The surface covered by this nanobody was mostly helical, with small and oily side chains set among charged ones. It belonged to a MerR family DNA-binding transcriptional regulator from an unclassified Paenibacillus, possibly just one domain of that protein.

Target sequence: MDYRPKNLGEKYGLSASTLRNYEAKGLMPPADRSSNGYRMFTERHEAYLACIQAMAPAFGMDVTSEVMHCLGRNELDDAMWIVRD

Starting nanobody: QVQLQESGGGLVQSGGSLRLSCAASRNISSFLLTGWYRQAPGNQRELVASINIGGITNYVDSVKGRFTISRDIAENTVYLQMNSLNPEDTAVYYCKGYILVRGRLVEYWGKGTQVTVSS

In silico complex, binder last:
């Protein structure tokens, strides 16, 4: 799969700037970096984007953003617990 | 918990076709992203095809035009139609899904089904 920001954006009808805006607002995790330093998304990033696209028409972006922030917070909490277990 | 069960694997001659099925124990309409992965001996598991909750599909270049991912929400099943198979497609094929559970993005894996393509 080609998870470069341009290619993922084209699949979802979104500009690269919209994807950066989503990252900056904390609606999805920051892109990973390839060995060459280029921004690269993963399938996990696509799952976040799919969630935004499914929720926003039904609930509006304010509610959608609150859910996505909760997801991000929960992932950080879960990552910290992996070390203790 | 969510369970994913693959079926439809087997032995097929080069140029043949198989259809893999991934049956879910929960409504697949709630899966944000579902995909098929494969792993040949000595290799890392690789993504083959995916379909999102809205029906957007993605494929690895080596299978484009030969494989088709689809889903049937009423049957709670995701399919991988594999045409024009060649020996390099031989692998264990796994189904994977992402679902939102209690505010968490959780991934589930099936146990895999063997596909063997003879020359």
């Amino acid at each position: 799969m080609d998870y470069r920001p341009k290619n993922l954006g084209e699949k979802y009808g979104l500009s690269a700037s919209t994807l950066r805006n989503y990252e900056a607002k904390g609606l999805m995790p920051p892109a990973d970096r390839s060995s060459n330093g280029y921004r690269m998304f993963t399938e996990r990033h696509e799952a976040y984007l799919a969630c935004i696209q499914a929720m926003a028409p039904a609930f509006g972006m304010d509610v959608t953003s609150e859910v996505m922030h909760c997801l991000g917070r929960n992932e950080l909490d879960d990552a910290m617990w992996i070390v203790r277990d | 918990q969510v369970q994913l069960q693959e079926s439809g694997g087997g032995l097929v001659q080069s140029g043949g076709s198989l259809r893999l099925s991934c049956a879910a124990s929960r409504n697949i309409s709630s899966f944000l992203l579902t995909g098929w992965y494969r792993q040949a001996p000595g290799n890392q598991r690789e993504l083959v095809a995916s379909i999102n909750i809205g029906g957007i599909t993605n494929y690895v270049d080596s299978v484009k035009g030969r494989f088709t991912i689809s889903r049937d929400i009423a049957e709670n099943t995701v399919y991988l139609q594999m045409n024009s198979l060649n020996p390099e497609d031989t692998a264990v094929y796994y189904c994977k899904g992402y679902i939102l559970v209690r505010g968490r993005l959780v991934e589930y894996w099936g146990k895999g089904t063997q596909v063997t393509v003879s020359s």

Residues are numbered sequentially along each chain, without an antibody scheme. The nanobody's CDR1 lay against the target helix running from Glu43 to Ala54, CDR2 reached Met1, Lys11 and Tyr12, and CDR3 stretched from Glu43 and Arg44 across to Leu71, Asn74 and Asp78.

All structures and outcomes here were computed by a structural model, and none was verified by experiment. Each variant was made from, and compared with, the best design so far, called the reference. Every edit was to the binder.

## Variant 1: three scattered sites

With p.Ile56Met/p.Lys96His/p.Arg104Asn, the modelled interaction got much weaker. Ile56 had rested against the target's Lys11 and Tyr12, while Lys96 and Arg104 had formed salt bridges with its Glu43 and Asp78. The variant could not be placed reliably. Removing positive charges opposite acidic residues was a plausible cause, though no edit was isolated.

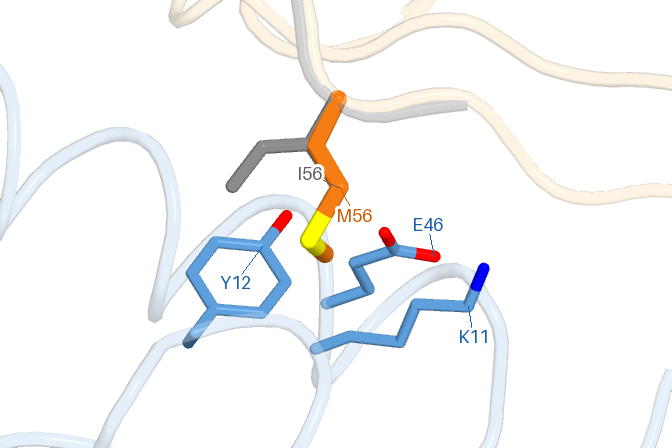
Close-up of p.Ile56Met laid onto the reference pose near Lys11, Tyr12 and Glu46, with the old side chain gray, the new one orange and target residues blue. Dashes in these pictures mark polar contacts in a single prediction; the text follows the consensus of the predictions, so the two can differ.

## Variant 2: the CDR1 leucines

The pair p.Leu32Met/p.Leu33Ile was predicted to be harmful. Position 32 still met the target's Ala50 and Cys51, position 33 still met Glu43 and Glu46, and both now reached Ala47. The binder's Asn58 also gained a hydrogen bond to Glu46. However, its Leu105 lost both packing and a backbone hydrogen bond with the target's Arg44, which may have outweighed those gains.

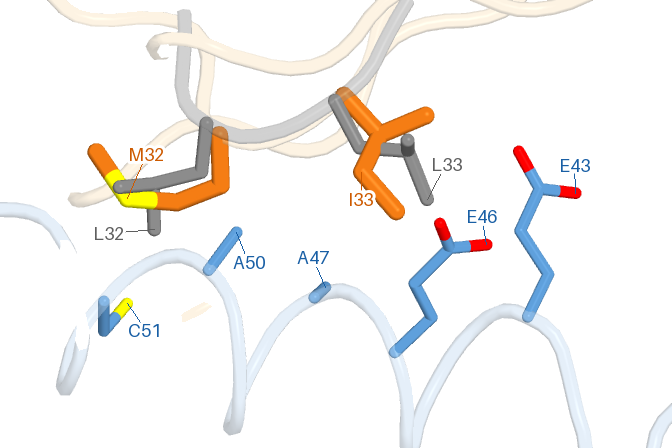
The edits p.Leu32Met/p.Leu33Ile beside target residues Glu43, Glu46, Ala47, Ala50 and Cys51.

## Variant 3: position 102

On its own, p.Arg102Ser was expected to make a much weaker binder. This CDR3 arginine had only grazed the target's Asn74, yet with serine the model found no dependable arrangement. So faint a contact did not explain the result.

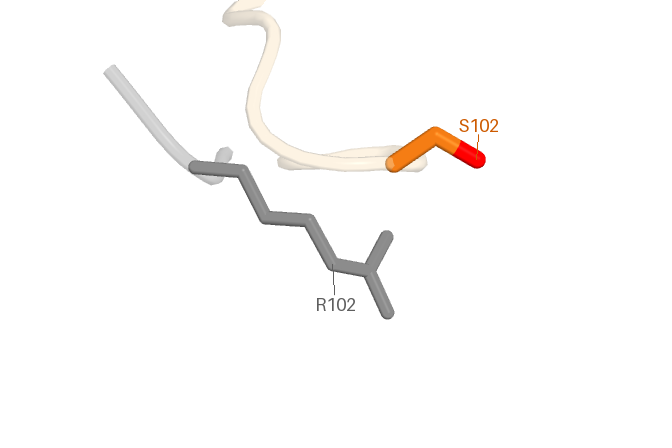
The edit p.Arg102Ser laid onto the reference pose, with no target residue near enough to draw.

## Variant 4: positions 58, 100 and 105

The predicted effect of p.Asn58His/p.Leu100Gln/p.Leu105Thr was severely harmful. Asn58 had touched the target's Met1 and Lys11. In CDR3, Leu100 had leaned on the target's Leu71, and Leu105 on its Arg44, Ala47 and Tyr48. No reliable complex emerged. Polar replacements probably suited this oily patch poorly, although the histidine could have contributed.

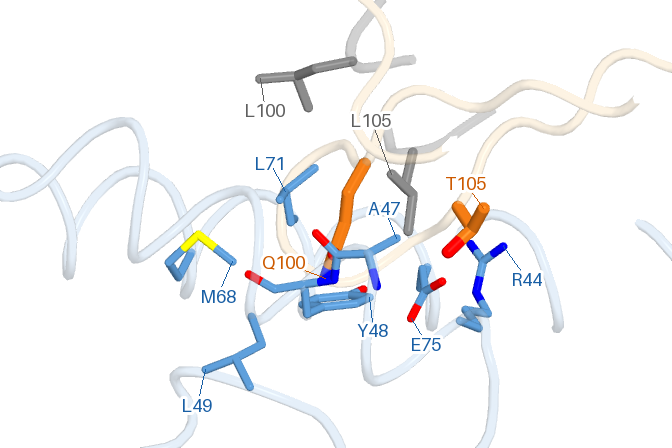
The edits p.Leu100Gln/p.Leu105Thr laid onto the reference pose near target residues including Arg44, Ala47, Tyr48 and Leu71.

## Variant 5: position 57

After p.Thr57Asp, the modelled interaction became far weaker. Thr57 in CDR2 had hydrogen-bonded to the target's Lys11 through its backbone, and the variant's placement was uncertain. Aspartate near lysine might sound attractive, but a backbone bond does not need a charged side chain. The contacts left this loss unexplained.

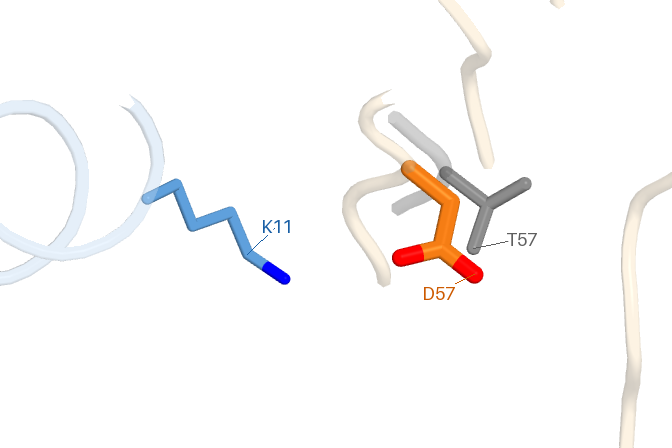
The edit p.Thr57Asp next to the target's Lys11.

## Variant 6: position 52

The design carrying p.Asn52Ser was expected to be a stronger binder and became the reference. Asn52 had hydrogen-bonded to the target's Tyr12, whereas serine only brushed Tyr12 and Ala50. In exchange, the binder's Ile53 gained contact with the target's Ala50, and its Asn58 bonded to Glu46. The smaller side chain may have let CDR2 settle more snugly.

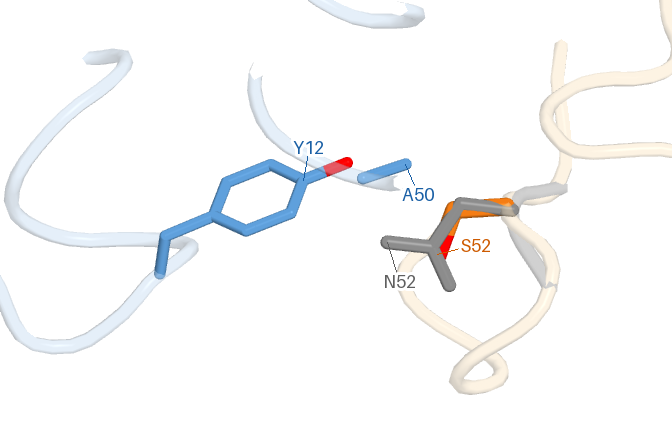
The edit p.Asn52Ser beside the target's Tyr12 and Ala50.

## Variant 7: positions 33, 52 and 96

Combining p.Leu33Arg/p.Ser52Ile/p.Lys96Arg made the modelled interaction much weaker. Leu33 had lain across the target's Glu43, Glu46 and Ala47, Ser52 had sat near its Tyr12, and Lys96 had paired with its Glu43. The model could not settle on a complex. Although arginines complement glutamates in charge, all these replacements were bulkier, so crowding was one possible cause.

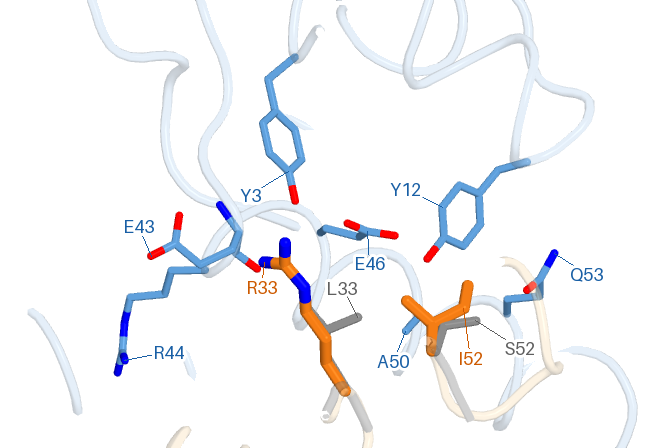
The edits p.Leu33Arg/p.Ser52Ile laid onto the reference pose near target residues including Tyr12, Glu43, Glu46 and Ala50.

## Variant 8: positions 58 and 106

Together, p.Asn58Ser/p.Val106Leu were predicted to be helpful, and both were carried forward. Ser58 kept the asparagine's contacts with the target's Met1 and Lys11, including the hydrogen bond to Lys11, but dropped the bond to Glu46. Neither residue at 106 engaged the target consistently. The binder's Ile53 also lost the target's Ala54, and its Thr57 lost the backbone bond to Lys11. These losses offered no explanation for the gain, and neither edit could be credited alone.

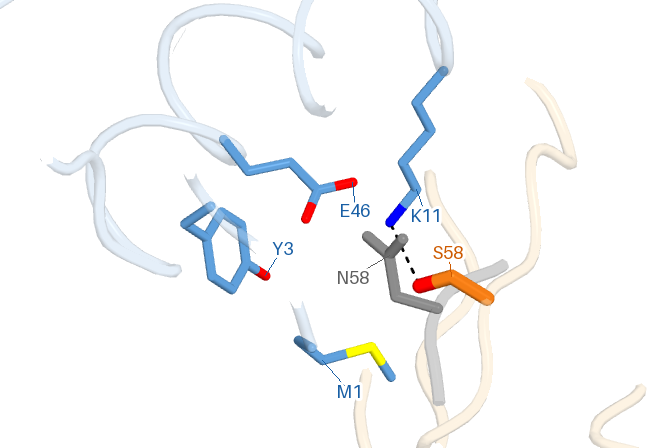
The edit p.Asn58Ser among target residues Met1, Tyr3, Lys11 and Glu46.

## Variant 9: position 103

The edit p.Gly103Ser was predicted to be harmless but no real help, so the reference kept glycine. Both residues hydrogen-bonded to the target's Asn74 through the CDR3 backbone, which apparently could accommodate a small side chain.

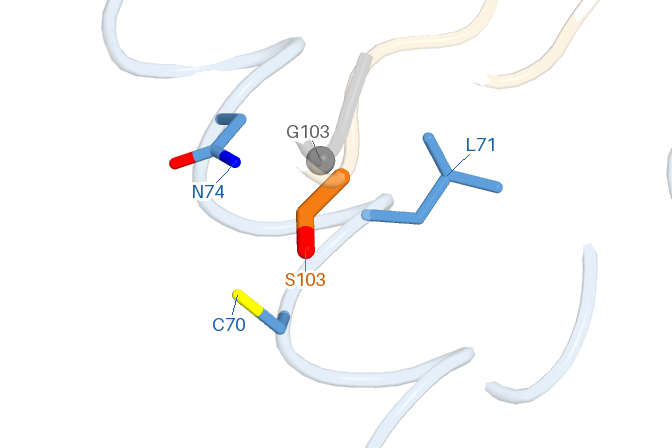
The edit p.Gly103Ser near the target's Cys70, Leu71 and Asn74.

## Variant 10: position 105

A much weaker binder was expected from p.Leu105Phe. Leucine had nestled against the target's Arg44, Ala47 and Tyr48 while its backbone bonded to Arg44. With phenylalanine, no trustworthy placement remained. Both are hydrophobic, so the larger, rigid ring probably had the wrong shape for the site.

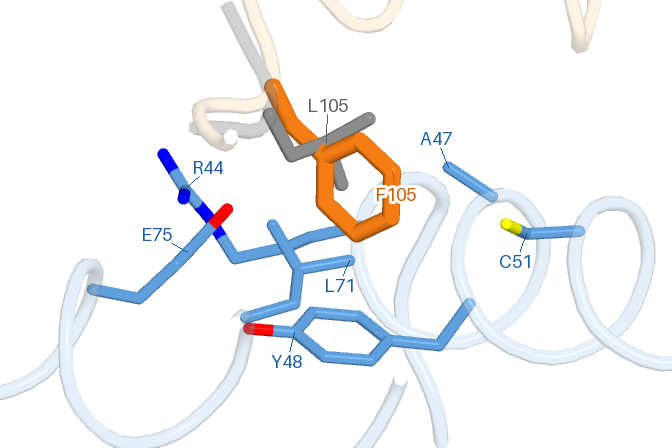
The edit p.Leu105Phe among target residues including Arg44, Ala47, Tyr48 and Leu71.

## Variant 11: positions 33 and 103

The modelled interaction weakened sharply with p.Leu33Ser/p.Gly103Ile. Ile103 kept the backbone bond to the target's Asn74 and added contacts with its Val67, Cys70 and Leu71, while the binder's Leu105 gained a backbone bond to Glu75. But Ser33 gave up leucine's hold on the target's Glu43, Glu46 and Ala47, and the binder's Ile53 left Ala50. Uncovering that helix may have cost more than CDR3 gained, though the isoleucine could also have strained its loop.

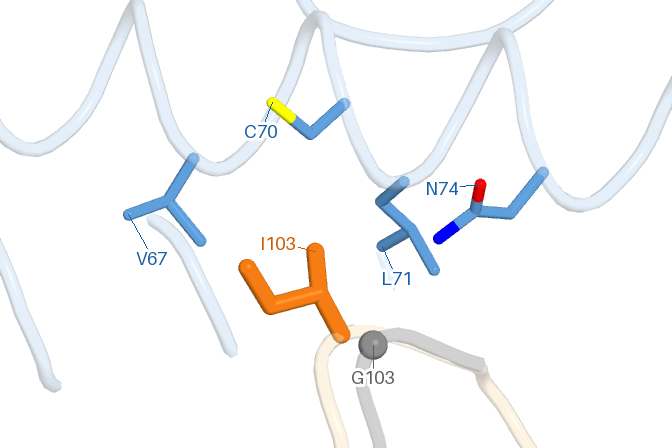
The edit p.Gly103Ile against the target's Val67, Cys70, Leu71 and Asn74.

## Variant 12: positions 32, 33 and 105

Predicted binding stayed about level with p.Leu32Val/p.Leu33Tyr/p.Leu105Ile, and the reference was unchanged. Val32 kept the target's Cys51 and added Ala47, and Tyr33 covered the same residues as leucine had. Ile105 traded packing against the target's Arg44 for Leu71, retaining Ala47, Tyr48 and the backbone bond to Arg44.

Elsewhere, the binder's Ser50, Ser52 and Arg104 gained contacts with Lys11, Tyr12 and Asp78 respectively, while its Leu47 and Ser58 slipped away from Met1, and Ser58 stopped packing against Lys11. Gains and losses seemed to balance.

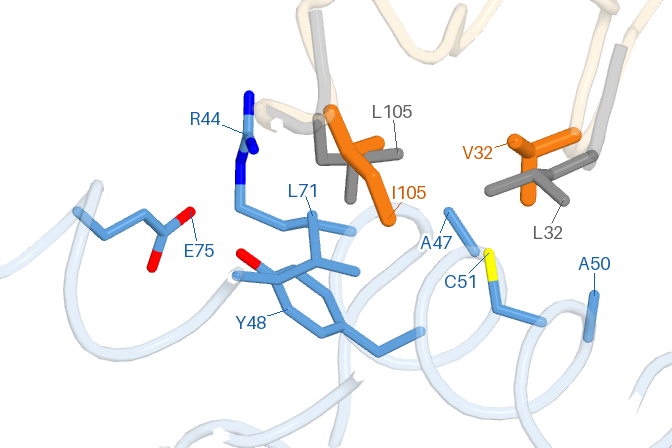
The edits p.Leu32Val/p.Leu105Ile near target residues including Arg44, Ala47, Tyr48, Cys51 and Leu71.

## Variant 13: positions 52 and 105

The combination p.Ser52Val/p.Leu105Gln was predicted to be very harmful, and its placement was unreliable. Valine added a branch where serine had skimmed the target's Tyr12 and Ala50, while glutamine put a polar amide where leucine had met Arg44, Ala47 and Tyr48. Either could have spoiled the fit.

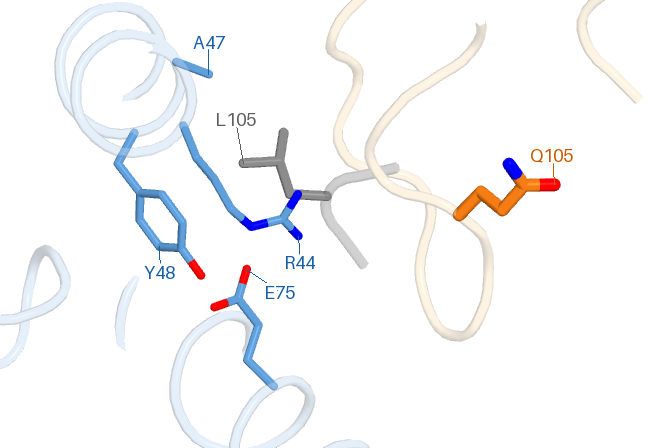
The edit p.Leu105Gln laid onto the reference pose beside the target's Arg44, Ala47, Tyr48 and Glu75.

## Variant 14: positions 34, 56 and 98

With p.Thr34Val/p.Ile56Lys/p.Tyr98Phe, the nanobody was expected to be a far weaker binder. It also docked differently. Position 56 moved from the target's Lys11 and Tyr12 to Glu66, and position 98 from Glu43, Arg44 and Ala47 to Ala54, Met55 and Phe59. Position 34, previously without a lasting contact, grazed Phe59. Repulsion between Lys56 and the target's Lys11, or loss of the tyrosine hydroxyl among charged neighbours, might have disfavored the original arrangement.

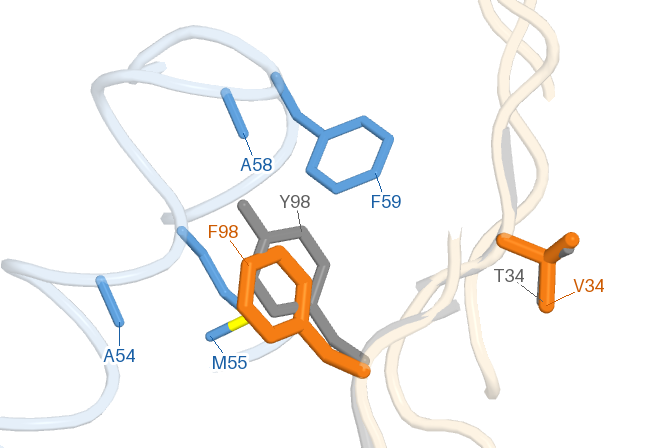
The edits p.Thr34Val/p.Tyr98Phe, with the old binder laid onto the new pose, near the target's Ala54, Met55, Ala58 and Phe59.

## Variant 15: positions 34, 102 and 107

The modelled interaction got stronger with p.Thr34Val/p.Arg102Asn/p.Glu107Asp, making this the reference. Asp107 in CDR3 formed a salt bridge with the target's Arg44, where the longer glutamate had held no consistent contact. The binder's Ser50 also gained a hydrogen bond to Lys11. Val34 stayed out of the interface, and Asn102 brushed the target's Asn74 just as arginine had. The salt bridge was a plausible contributor, but it was not tested alone. Position 102 evidently did not require arginine in this setting.

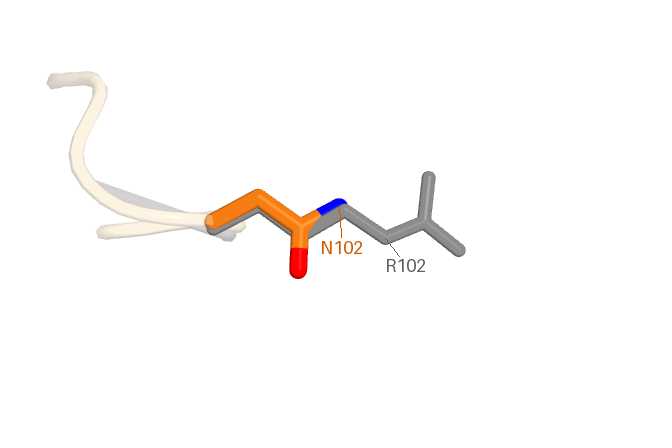
Close-up of p.Arg102Asn, with no target residue near enough to draw.

## Variant 16: position 52

By itself, p.Ser52Tyr was predicted to be strongly harmful. Serine had lightly touched the target's Tyr12 and Ala50, and with tyrosine the model could not position the binder reliably. The ring probably lacked room, consistent with serine's advantage over asparagine and the poor showing of the combinations containing valine or isoleucine.

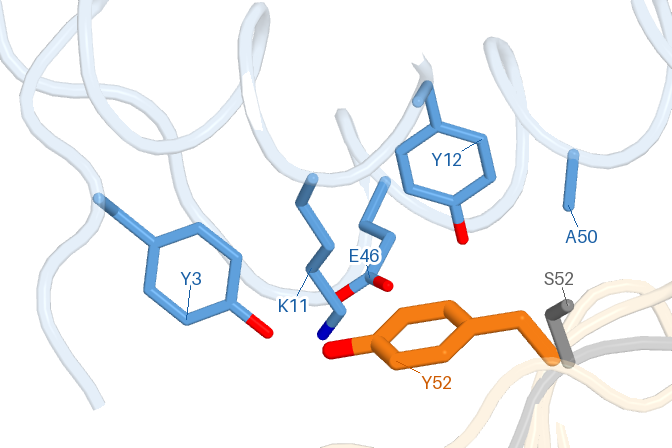
The edit p.Ser52Tyr laid onto the reference pose near target residues including Lys11, Tyr12, Glu46 and Ala50.

## The resulting design

The best design was variant 15, which carried p.Thr34Val/p.Asn52Ser/p.Asn58Ser/p.Arg102Asn/p.Val106Leu/p.Glu107Asp. It was expected to be a much stronger binder than the starting nanobody, and its interface was modelled with confidence.

Final sequence: QVQLQESGGGLVQSGGSLRLSCAASRNISSFLLVGWYRQAPGNQRELVASISIGGITSYVDSVKGRFTISRDIAENTVYLQMNSLNPEDTAVYYCKGYILVNGRLLDYWGKGTQVTVSS

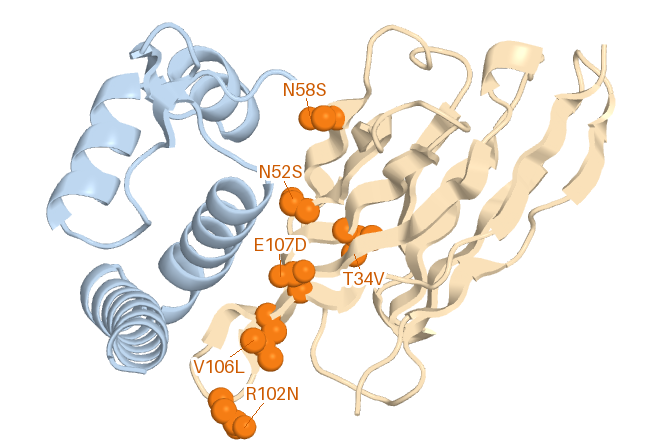
The whole final complex, with the target pale blue, the binder pale orange and side chains that differ from the start as orange spheres.

## What this target wants

The predictions favored hydrophobic cover over the target's Glu43 to Cys51 stretch, supplied by the binder's Leu32, Leu33, Tyr98 and Leu105, with Leu100 reaching the target's Leu71. Position 105 suited a branched aliphatic residue, leucine or, in one combination, isoleucine. Position 33 appeared to need a sizeable uncharged side chain.

In CDR2, they favored a small residue at 52, Ile56 against the target's Lys11 and Tyr12, and serines at 50 and 58 bonding to Lys11. In CDR3, the preferred design paired Arg104 with the target's Asp78 and Asp107 with its Arg44, while glycine or serine at 103 supplied a backbone bond to Asn74.

The clearest things to avoid, each predicted to be harmful alone, were tyrosine at 52, aspartate at 57, serine at 102 and phenylalanine at 105. Polar residues at 100 and 105, lysine at 56 and removal of the charges at 96 and 104 also looked risky, though they were tried only in combinations.